# Side-chain swaps in a minibinder against an archaeal nucleoside 2-deoxyribosyltransferase

A phenylalanine on one helix of the target, an archaeal nucleoside 2-deoxyribosyltransferase, marked the site where two helices of a 65-residue minibinder came to rest. All structures and effects described here came from computation, not from experiment.

Target sequence: MPKEKKLNWAQRLKAPVVKFPKGLFTFYLSHPEASRHYVRKWELGFEERHPKIALVNPFYDLENEDVKAKDEGKKFKKFPGFEWRMTQRDYIAIAFSRGIVAVVDENSEKSIGTIMEIVMARTLAKNPKLLICTNEKLRTHPWLYTHFHKIYASFEEFEKDVERQVARVKKKWGF

Starting binder: MIELLEEAQEMVDRAFELVDEGDEEGAEKLFKKALKLLQEIEDLDPDFFVDEESLTPAAKERRAR

In silico complex, binder last:
């Protein structure tokens, strides 16, 4: 396999210089800001375990001065247009992703950002639309049930499907 | 395929530079070109994560309707 002599495309997509779009195996990681810490911990482990799948984290893989300040216990003085810039950045990230992985948990009922990202994904007709929903009640919510191609009850279930998809891609494309 | 992904990445990286420089029109042109390349790649494997074998029982039920 000639690709094994050089960095494969998934490895290049993880390089800081080439963050986004990350191509065929890149998913925008939609999740509530309040969930950002535990989701980030999972995400970093995920990308180590599955180097061919890249996740774009809007709070940590895309520059966000407000979130950075919050994590340091500081306040960021927002300039006029900051929220618009963040919205445009997120919209572009979704548009260039192969699909969306959304995490819906107890924090999601009041997360306007997550709702907007789902609306944008539907508008762009992005496939696949993948849902990790750890709240059993929300898993059957009509809005969520009808907008996603797959619904997983846990991160573990999602990762098992990732393993299967990576194997399918390797069989079909040789990498 | 890899070359197309690399080309799309370069366009997007340059487009973000143009956004930071205030050239939104130039950035939009590059974003649109990159999207075309990405669409070509997606069309090569439209079943990614949505093939029948990958669907959960709940998703198969929704698909059958």
């Amino acid at each position: 396999m000639p690709k094994e002599k050089k960095l494969n495309w998934a490895q290049r997509l993880k390089a800081p210089v080439v963050k986004f779009p990350k191509g065929l195996f890149t998913f925008y990681l939609s999740h509530p800001e309040a969930s950002r810490h535990y989701v980030r911990k999972w995400e970093l482990g995920f990308e180590e375990r599955h180097p061919k799948i890249a996740l774009v984290n809007p709070f940590y893989d895309l520059e966000n001065e407000d979130v950075k300040a919050k994590d340091e216990g500081k306040k960021f003085k927002k300039f006029p247009g900051f929220e618009w810039r963040m919205t445009q950045r997120d919209y572009i990230a979704i548009a260039f992703s192969r699909g969306i992985v959304a995490v819906v948990d107890e924090n999601s009922e009041k997360s306007i950002g997550t709702i907007m990202e789902i609306v944008m994904a539907r508008t762009l007709a992005k496939n696949p639309k993948l849902l990790i929903c750890t709240n059993e009640k929300l898993r059957t919510h009509p809005w969520l049930y009808t907008h996603f191609h797959k619904i997983y009850a846990s991160f573990e279930e999602f990762e098992k499907d990732v393993e299967r998809q990576v194997a399918r891609v390797k069989k079909k494309w040789g990498f | 395929m890899i070359e197309l992904l690399e080309e799309a990445q370069e366009m997007v990286d340059r487009a973000f530079e143009l956004v930071d420089e205030g050239d939104e029109e130039g950035a939009e042109k590059l974003f649109k070109k990159a999207l075309k390349l990405l669409q070509e790649i997606e069309d090569l494997d439209p079943d990614f994560f949505v093939d029948e074998e990958s669907l959960t029982p709940a998703a198969k039920e929704r698909r059958a309707r």

That phenylalanine, F96, initially met binder residues V12, F31, L35 and L38. Further along the binder, a loop laid F48 and F49 against target F27 and its neighbours. Each mutant carried swaps in the binder and was compared with the parent, the best design up to that point.

## L to E at position 44

Swapping L to E at position 44 was predicted to impair binding. L44, in the second helix, had rested against target W173, and the mutant could not be placed on the target with confidence. A carboxylate is probably a poor substitute for leucine beside this indole ring.

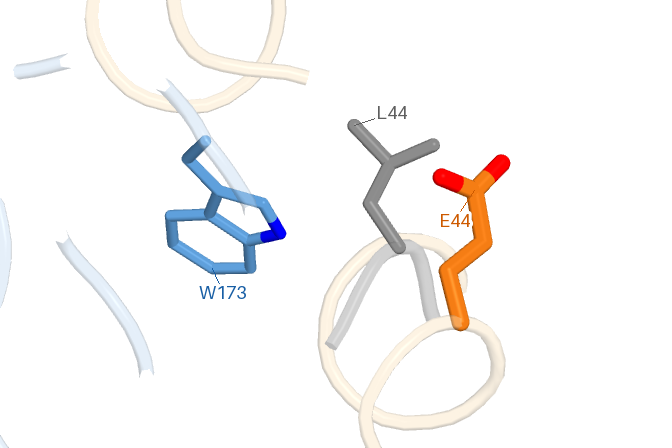
L to E at position 44 beside target W173, with the old side chain gray, the new one orange and target residues blue. Throughout, dashed lines are the polar contacts of just the one model drawn; the text goes by what most predictions agree on, which may be fewer bonds.

## E to D at position 42 and F to W at position 49

With E to D at position 42 and F to W at position 49, predicted binding was reduced. E42 had formed a salt bridge with target K126, while F49 lay among target F27, P128, L130 and V162. No reliable pose emerged, so neither the shorter acid nor the larger ring could be singled out.

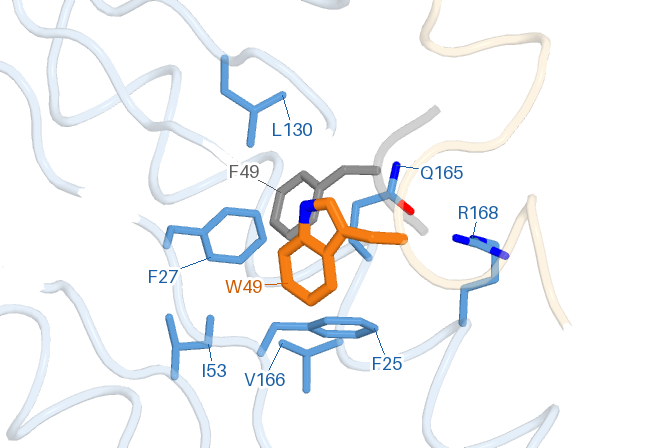
F to W at position 49, with target F25, F27, L130 and Q165.

## V to E at position 12 and A to L at position 15

Together, V to E at position 12 and A to L at position 15 were predicted to stabilize the complex. Within the first helix, E12 kept valine's contact with target F96, and L15 reached target I92 and F96, where alanine had made no lasting contact. The binder shifted, bringing its A8 and M11 onto F96 and drawing its L35 away. Fuller coverage of this hydrophobic patch may explain the gain, although the swaps were not separated. This mutant became the parent.

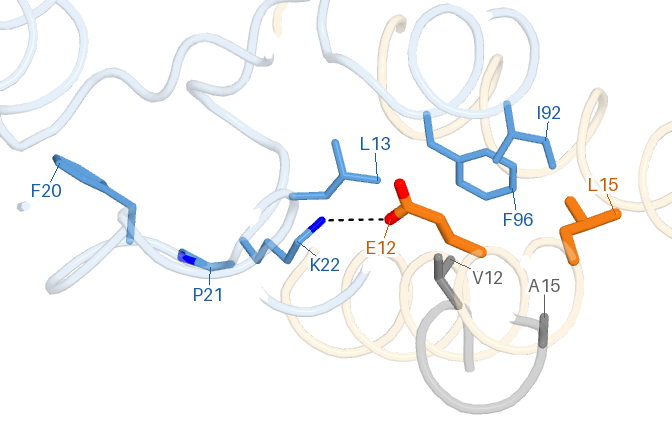
V to E at position 12 and A to L at position 15, with target L13, I92 and F96.

## D to L at position 13

The swap of D to L at position 13 was expected to enhance affinity. The aspartate had paired with target K14, whereas leucine packed against both K14 and the target's own L13. Binder E12 also gained a hydrogen bond to target W9 and contact with target L13. Nonpolar packing, which can include the hydrocarbon stem of a lysine, apparently outweighed the salt bridge. The swap was carried forward.

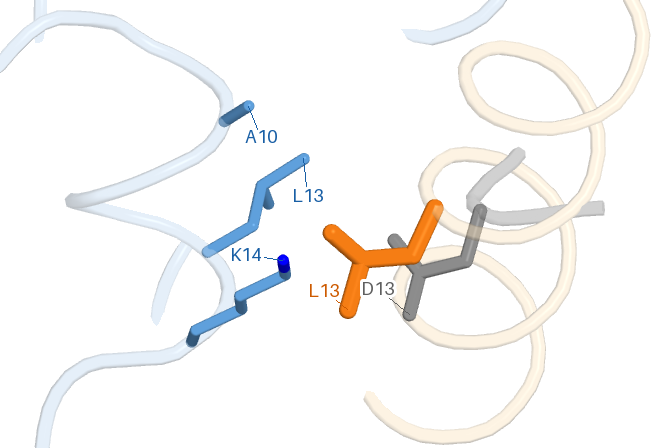
D to L at position 13, with target A10, L13 and K14.

## E to A at position 12

Predicted binding was reduced by E to A at position 12. Alanine still touched target F96 but reached neither W9 nor L13, and the neighbouring binder leucine lost its hold on target L13 and K14. Glutamate thus seemed to supply both a hydrogen bond and useful reach.

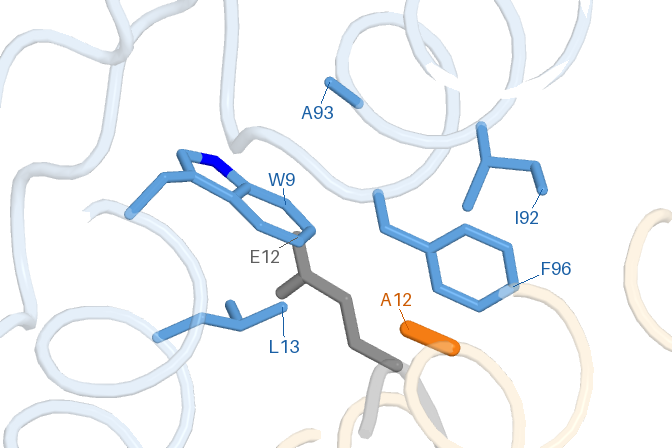
E to A at position 12, with target W9, L13 and F96.

## E to Y at position 24 and L to A at position 35

A mutant with E to Y at position 24 and L to A at position 35 was predicted to bind less well. Both lay in the second helix. Tyrosine only grazed target W84, against which glutamate had packed, and alanine gave up leucine's marginal contact with target L124. Either loss could have contributed.

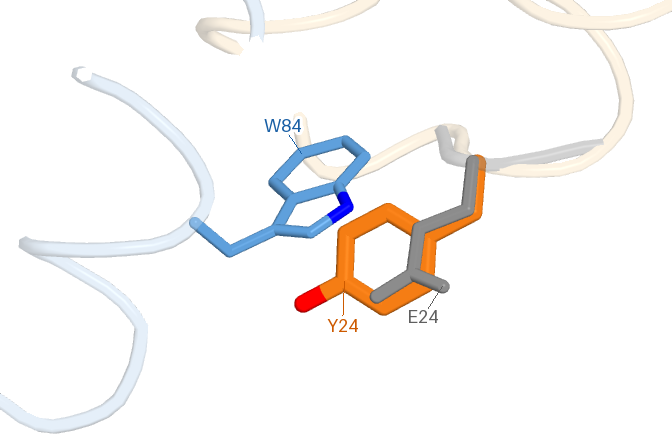
E to Y at position 24, beside target W84.

## Q to D at position 9 and F to W at position 48

Combining Q to D at position 9 with F to W at position 48 was predicted to destabilize the complex. Position 9 moved its contact from target L13 to K14. In the loop, F48 had nestled among target F25, F27, R98, P128 and V169, but tryptophan merely brushed R168. The larger ring may not have fitted, though its effect was not isolated.

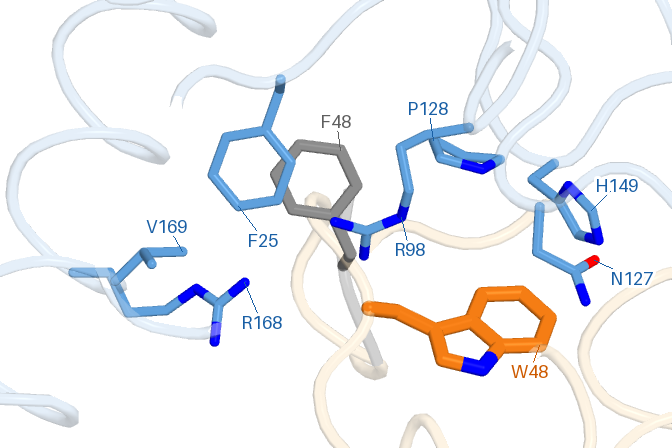
F to W at position 48, with target F25, R98, P128, R168 and V169.

## L to D at position 13 and E to M at position 42

L to D at position 13, paired with E to M at position 42, was expected to reduce affinity. The restored aspartate made no stable contact in place of leucine's packing on target L13 and K14. Methionine exchanged the salt bridge with target K126 for contacts with R98, L124 and N127. The result agreed with the earlier preference for leucine at position 13 and left methionine's own effect unresolved.

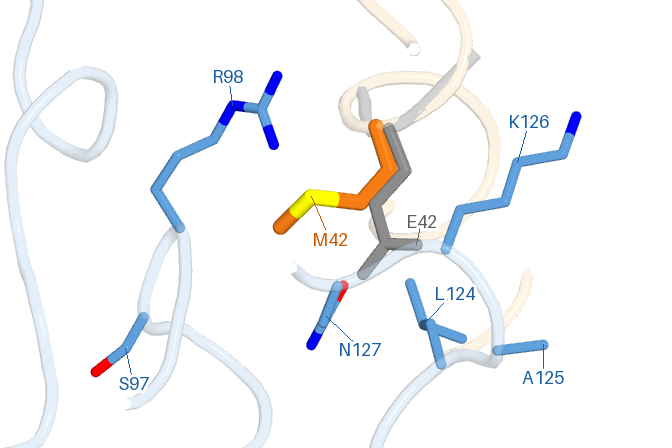
E to M at position 42, with target R98, L124, K126 and N127.

## F to V at position 49

On its own, F to V at position 49 was predicted to impair binding severely. Phenylalanine had packed against target F27, P128, L130, V162 and Q165, with a backbone hydrogen bond to K150. Valine held none of these, the binder moved, and its F48 left target F25. The small branched side chain was probably unable to fill the space that anchored the loop.

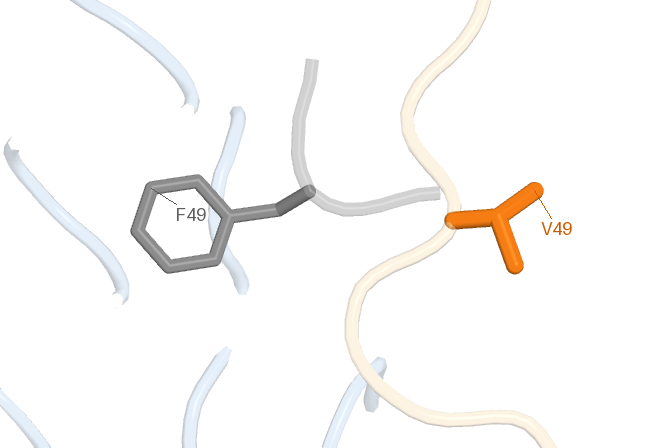
F to V at position 49, with the old binder overlaid on the new pose and no target residue near enough to draw.

## D to N at position 23

Predicted binding was essentially unchanged by D to N at position 23, and the parent was retained. Either side chain only skimmed target W84 from the loop between the first two helices, so charge here appeared to matter little.

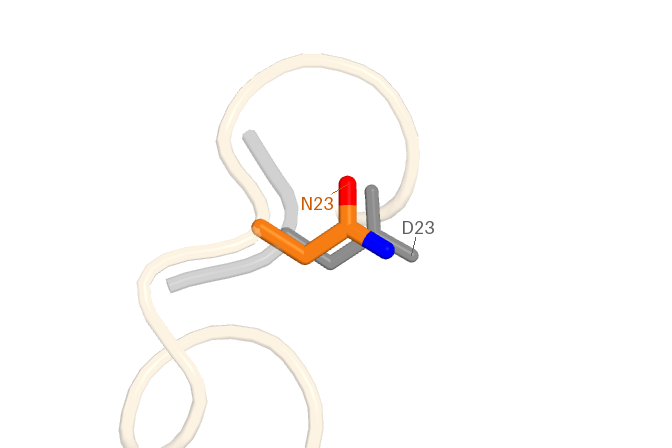
D to N at position 23, with no target residue near enough to draw.

## F to P at position 49

Swapping F to P at position 49 was predicted to destabilize the complex greatly. Proline touched only target V169, forfeiting the ring's packing and the backbone hydrogen bond to K150. It restricts the backbone and lacks an amide hydrogen, but the similar result with valine suggested that losing the ring was explanation enough.

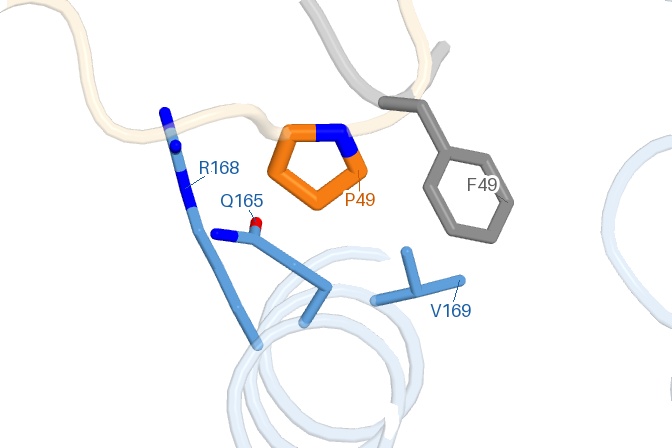
F to P at position 49, with the old binder overlaid on the new pose, beside target Q165, R168 and V169.

## L to I at position 15 and L to M at position 38

The pair L to I at position 15 and L to M at position 38 was expected to reduce affinity. Isoleucine kept target I92 and F96, while methionine kept F96 but lost A95. Binder E12 and L13 both parted from target L13, and E12 lost its bond to W9. Since both swaps preserved hydrophobicity, side-chain shape probably mattered at one or both positions.

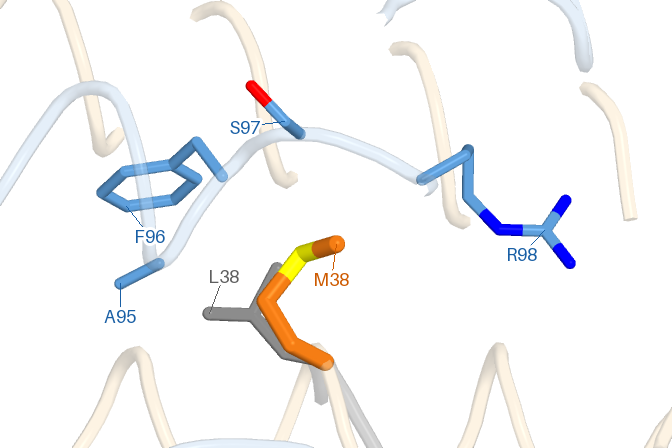
L to M at position 38, with target A95 and F96.

## P to Q at position 57 and R to Q at position 62

With P to Q at position 57 and R to Q at position 62, both in the third helix, predicted binding was reduced. Position 57 remained at the fringe of target Y145. Removing R62 relieved a like-charge encounter with target R122 but sacrificed a hydrogen bond to the backbone of T146. Packing on target L13 and K14 was also lost far from either swap, leaving the cause uncertain.

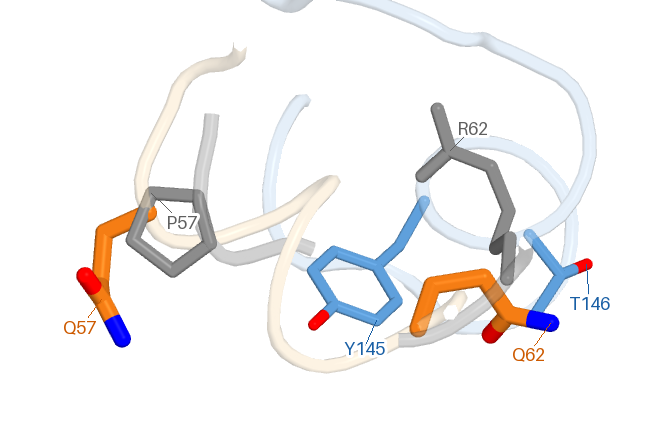
P to Q at position 57 and R to Q at position 62, with the old binder overlaid on the new pose, beside target Y145 and T146.

## F to Y at position 16 and L to N at position 55

F to Y at position 16, together with L to N at position 55, was predicted to improve binding. Tyrosine in the first helix retained target W9, R89 and I92 but dropped L13 and L62. Asparagine in the loop left target H149 and lightly touched Y145. These local changes did not explain the gain, which may have come from new packing of binder L5, F31 and P57 on target G23, L124 and T146, respectively. Both swaps passed into the new parent.

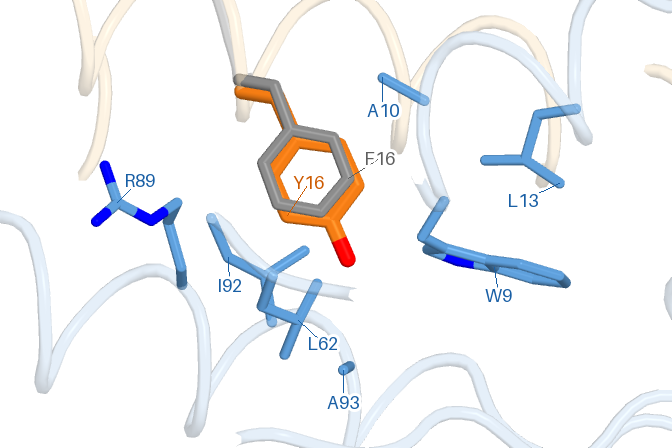
F to Y at position 16, with target W9, L13, L62, R89 and I92.

## D to L at position 45 and E to D at position 61

Introducing D to L at position 45 and E to D at position 61 left predicted binding about the same, and neither was kept. The loop residue D45 had formed salt bridges with target R98, R168 and K172, whereas leucine packed on L24 and R98. In the third helix, the shorter D61 lost the bridge to target R122. These ion pairs were apparently dispensable, or offset by new contacts.

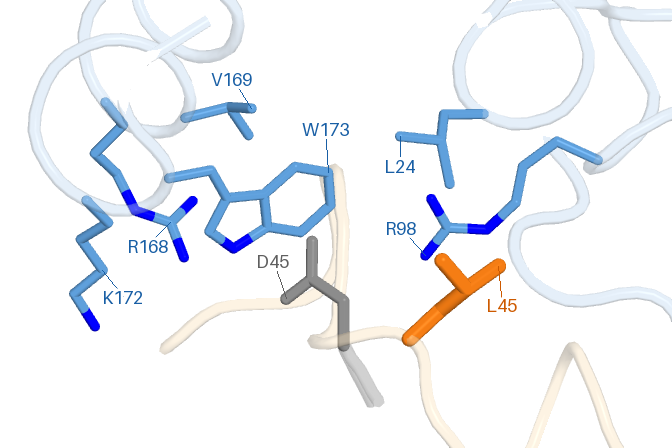
D to L at position 45, with target L24, R98, R168 and K172.

## M to L at position 1 and V to Q at position 19

Expected affinity fell sharply with M to L at position 1 and V to Q at position 19. Leucine preserved the contact with target W173. V19 had packed against target W84, R85 and Q88, but glutamine made only glancing contacts, and binder Q9 and E12 lost their hydrogen bonds to the target. A polar side chain at position 19 may have unseated the first helix, though it was not tested alone.

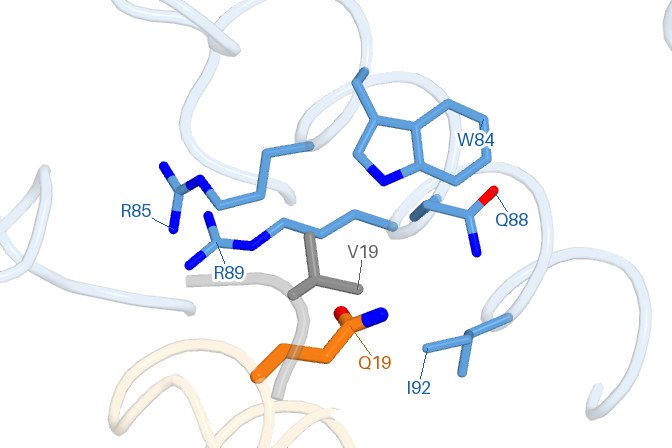
V to Q at position 19, with target W84, R85, Q88 and R89.

## G to E at position 22

The swap of G to E at position 22 had little effect on predicted binding, so the parent stood. Glycine had scarcely reached target W84, and glutamate added a salt bridge to R85. An ion pair at the rim, competing with water, probably yielded little net benefit.

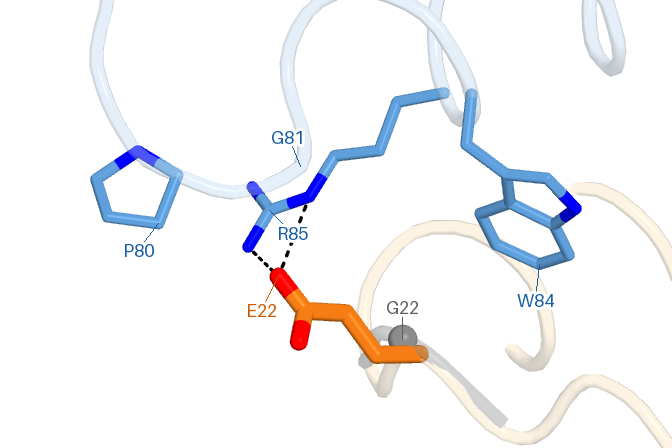
G to E at position 22, with target W84 and R85.

## G to L at position 22 and A to W at position 34

Jointly, G to L at position 22 and A to W at position 34 were predicted to destabilize the complex markedly. Leucine packed on target G81 and W84, and tryptophan extended alanine's contact with F96 to I92 and A95. However, binder I2, L5 and A8 lost target P21, G23 and F96, respectively. The added bulk, or the loss of a flexible loop glycine, may have displaced the first helix.

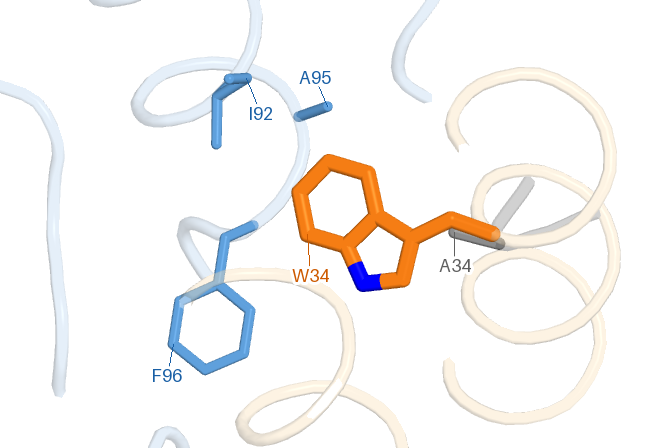
A to W at position 34, with target I92, A95 and F96.

## E to I at position 12 and P to L at position 57

E to I at position 12 with P to L at position 57 was predicted to impair binding strongly. Isoleucine packed on target L13, I92 and F96 but could not hydrogen-bond to W9. Leucine loosened proline's contacts with target Y145 and T146. Losing the W9 bond echoed the alanine mutant, although position 57 may have shared responsibility.

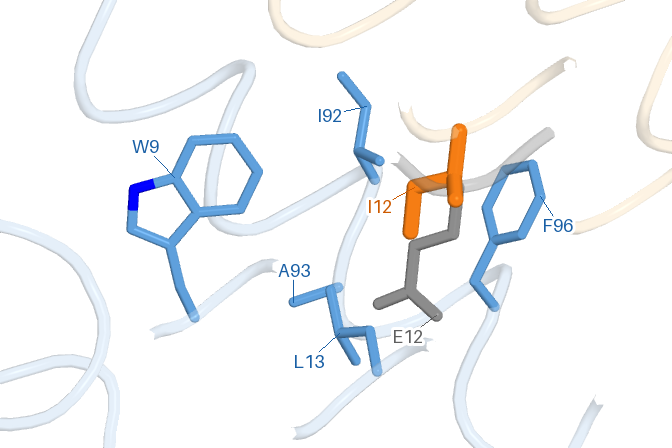
E to I at position 12, with target W9, L13, I92 and F96.

## The final design and what the target favors

The best design overall combined V to E at position 12, D to L at position 13, A to L at position 15, F to Y at position 16 and L to N at position 55. Its interface was modelled with confidence, and its predicted binding far exceeded that of the starting binder.

Final binder: MIELLEEAQEMELRLYELVDEGDEEGAEKLFKKALKLLQEIEDLDPDFFVDEESNTPAAKERRAR

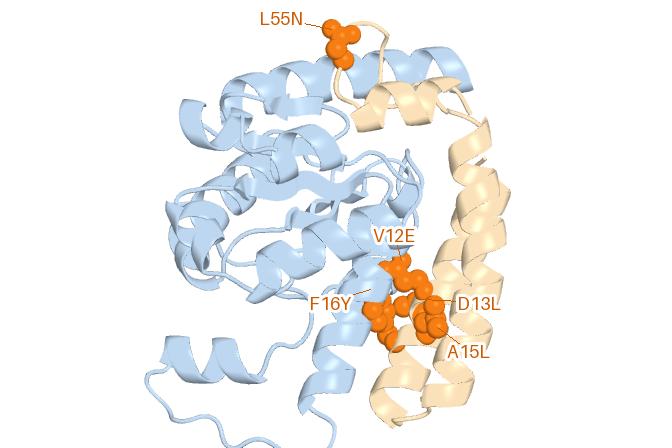
The final complex, with the target pale blue, the binder pale orange and side chains that differ from the start as orange spheres.

The predictions favored close nonpolar packing in two regions. In the first, the binder's helices covered target I92 and F96 and the nearby W9, L13 and K14. Single swaps supported leucine at binder position 13 and glutamate at position 12, where it could both pack and hydrogen-bond to W9. Paired swaps gave more tentative support to leucine at positions 15 and 38, valine at 19 and a small residue at 34. Tyrosine at 16 and asparagine at 55 were favored only as a pair.

In the second region, the predictions favored phenylalanine at binder position 49 against target F27, L130 and V162, probably another at position 48, and leucine at position 44 against target W173. Charge changes at binder positions 22 and 23 made little difference, as did giving up the salt bridges at 45 and 61 together. The predictions argued against a small residue at position 49, an acid at 13 or 44 and, less certainly, a polar residue at 19 or tryptophan at 34, 48 or 49.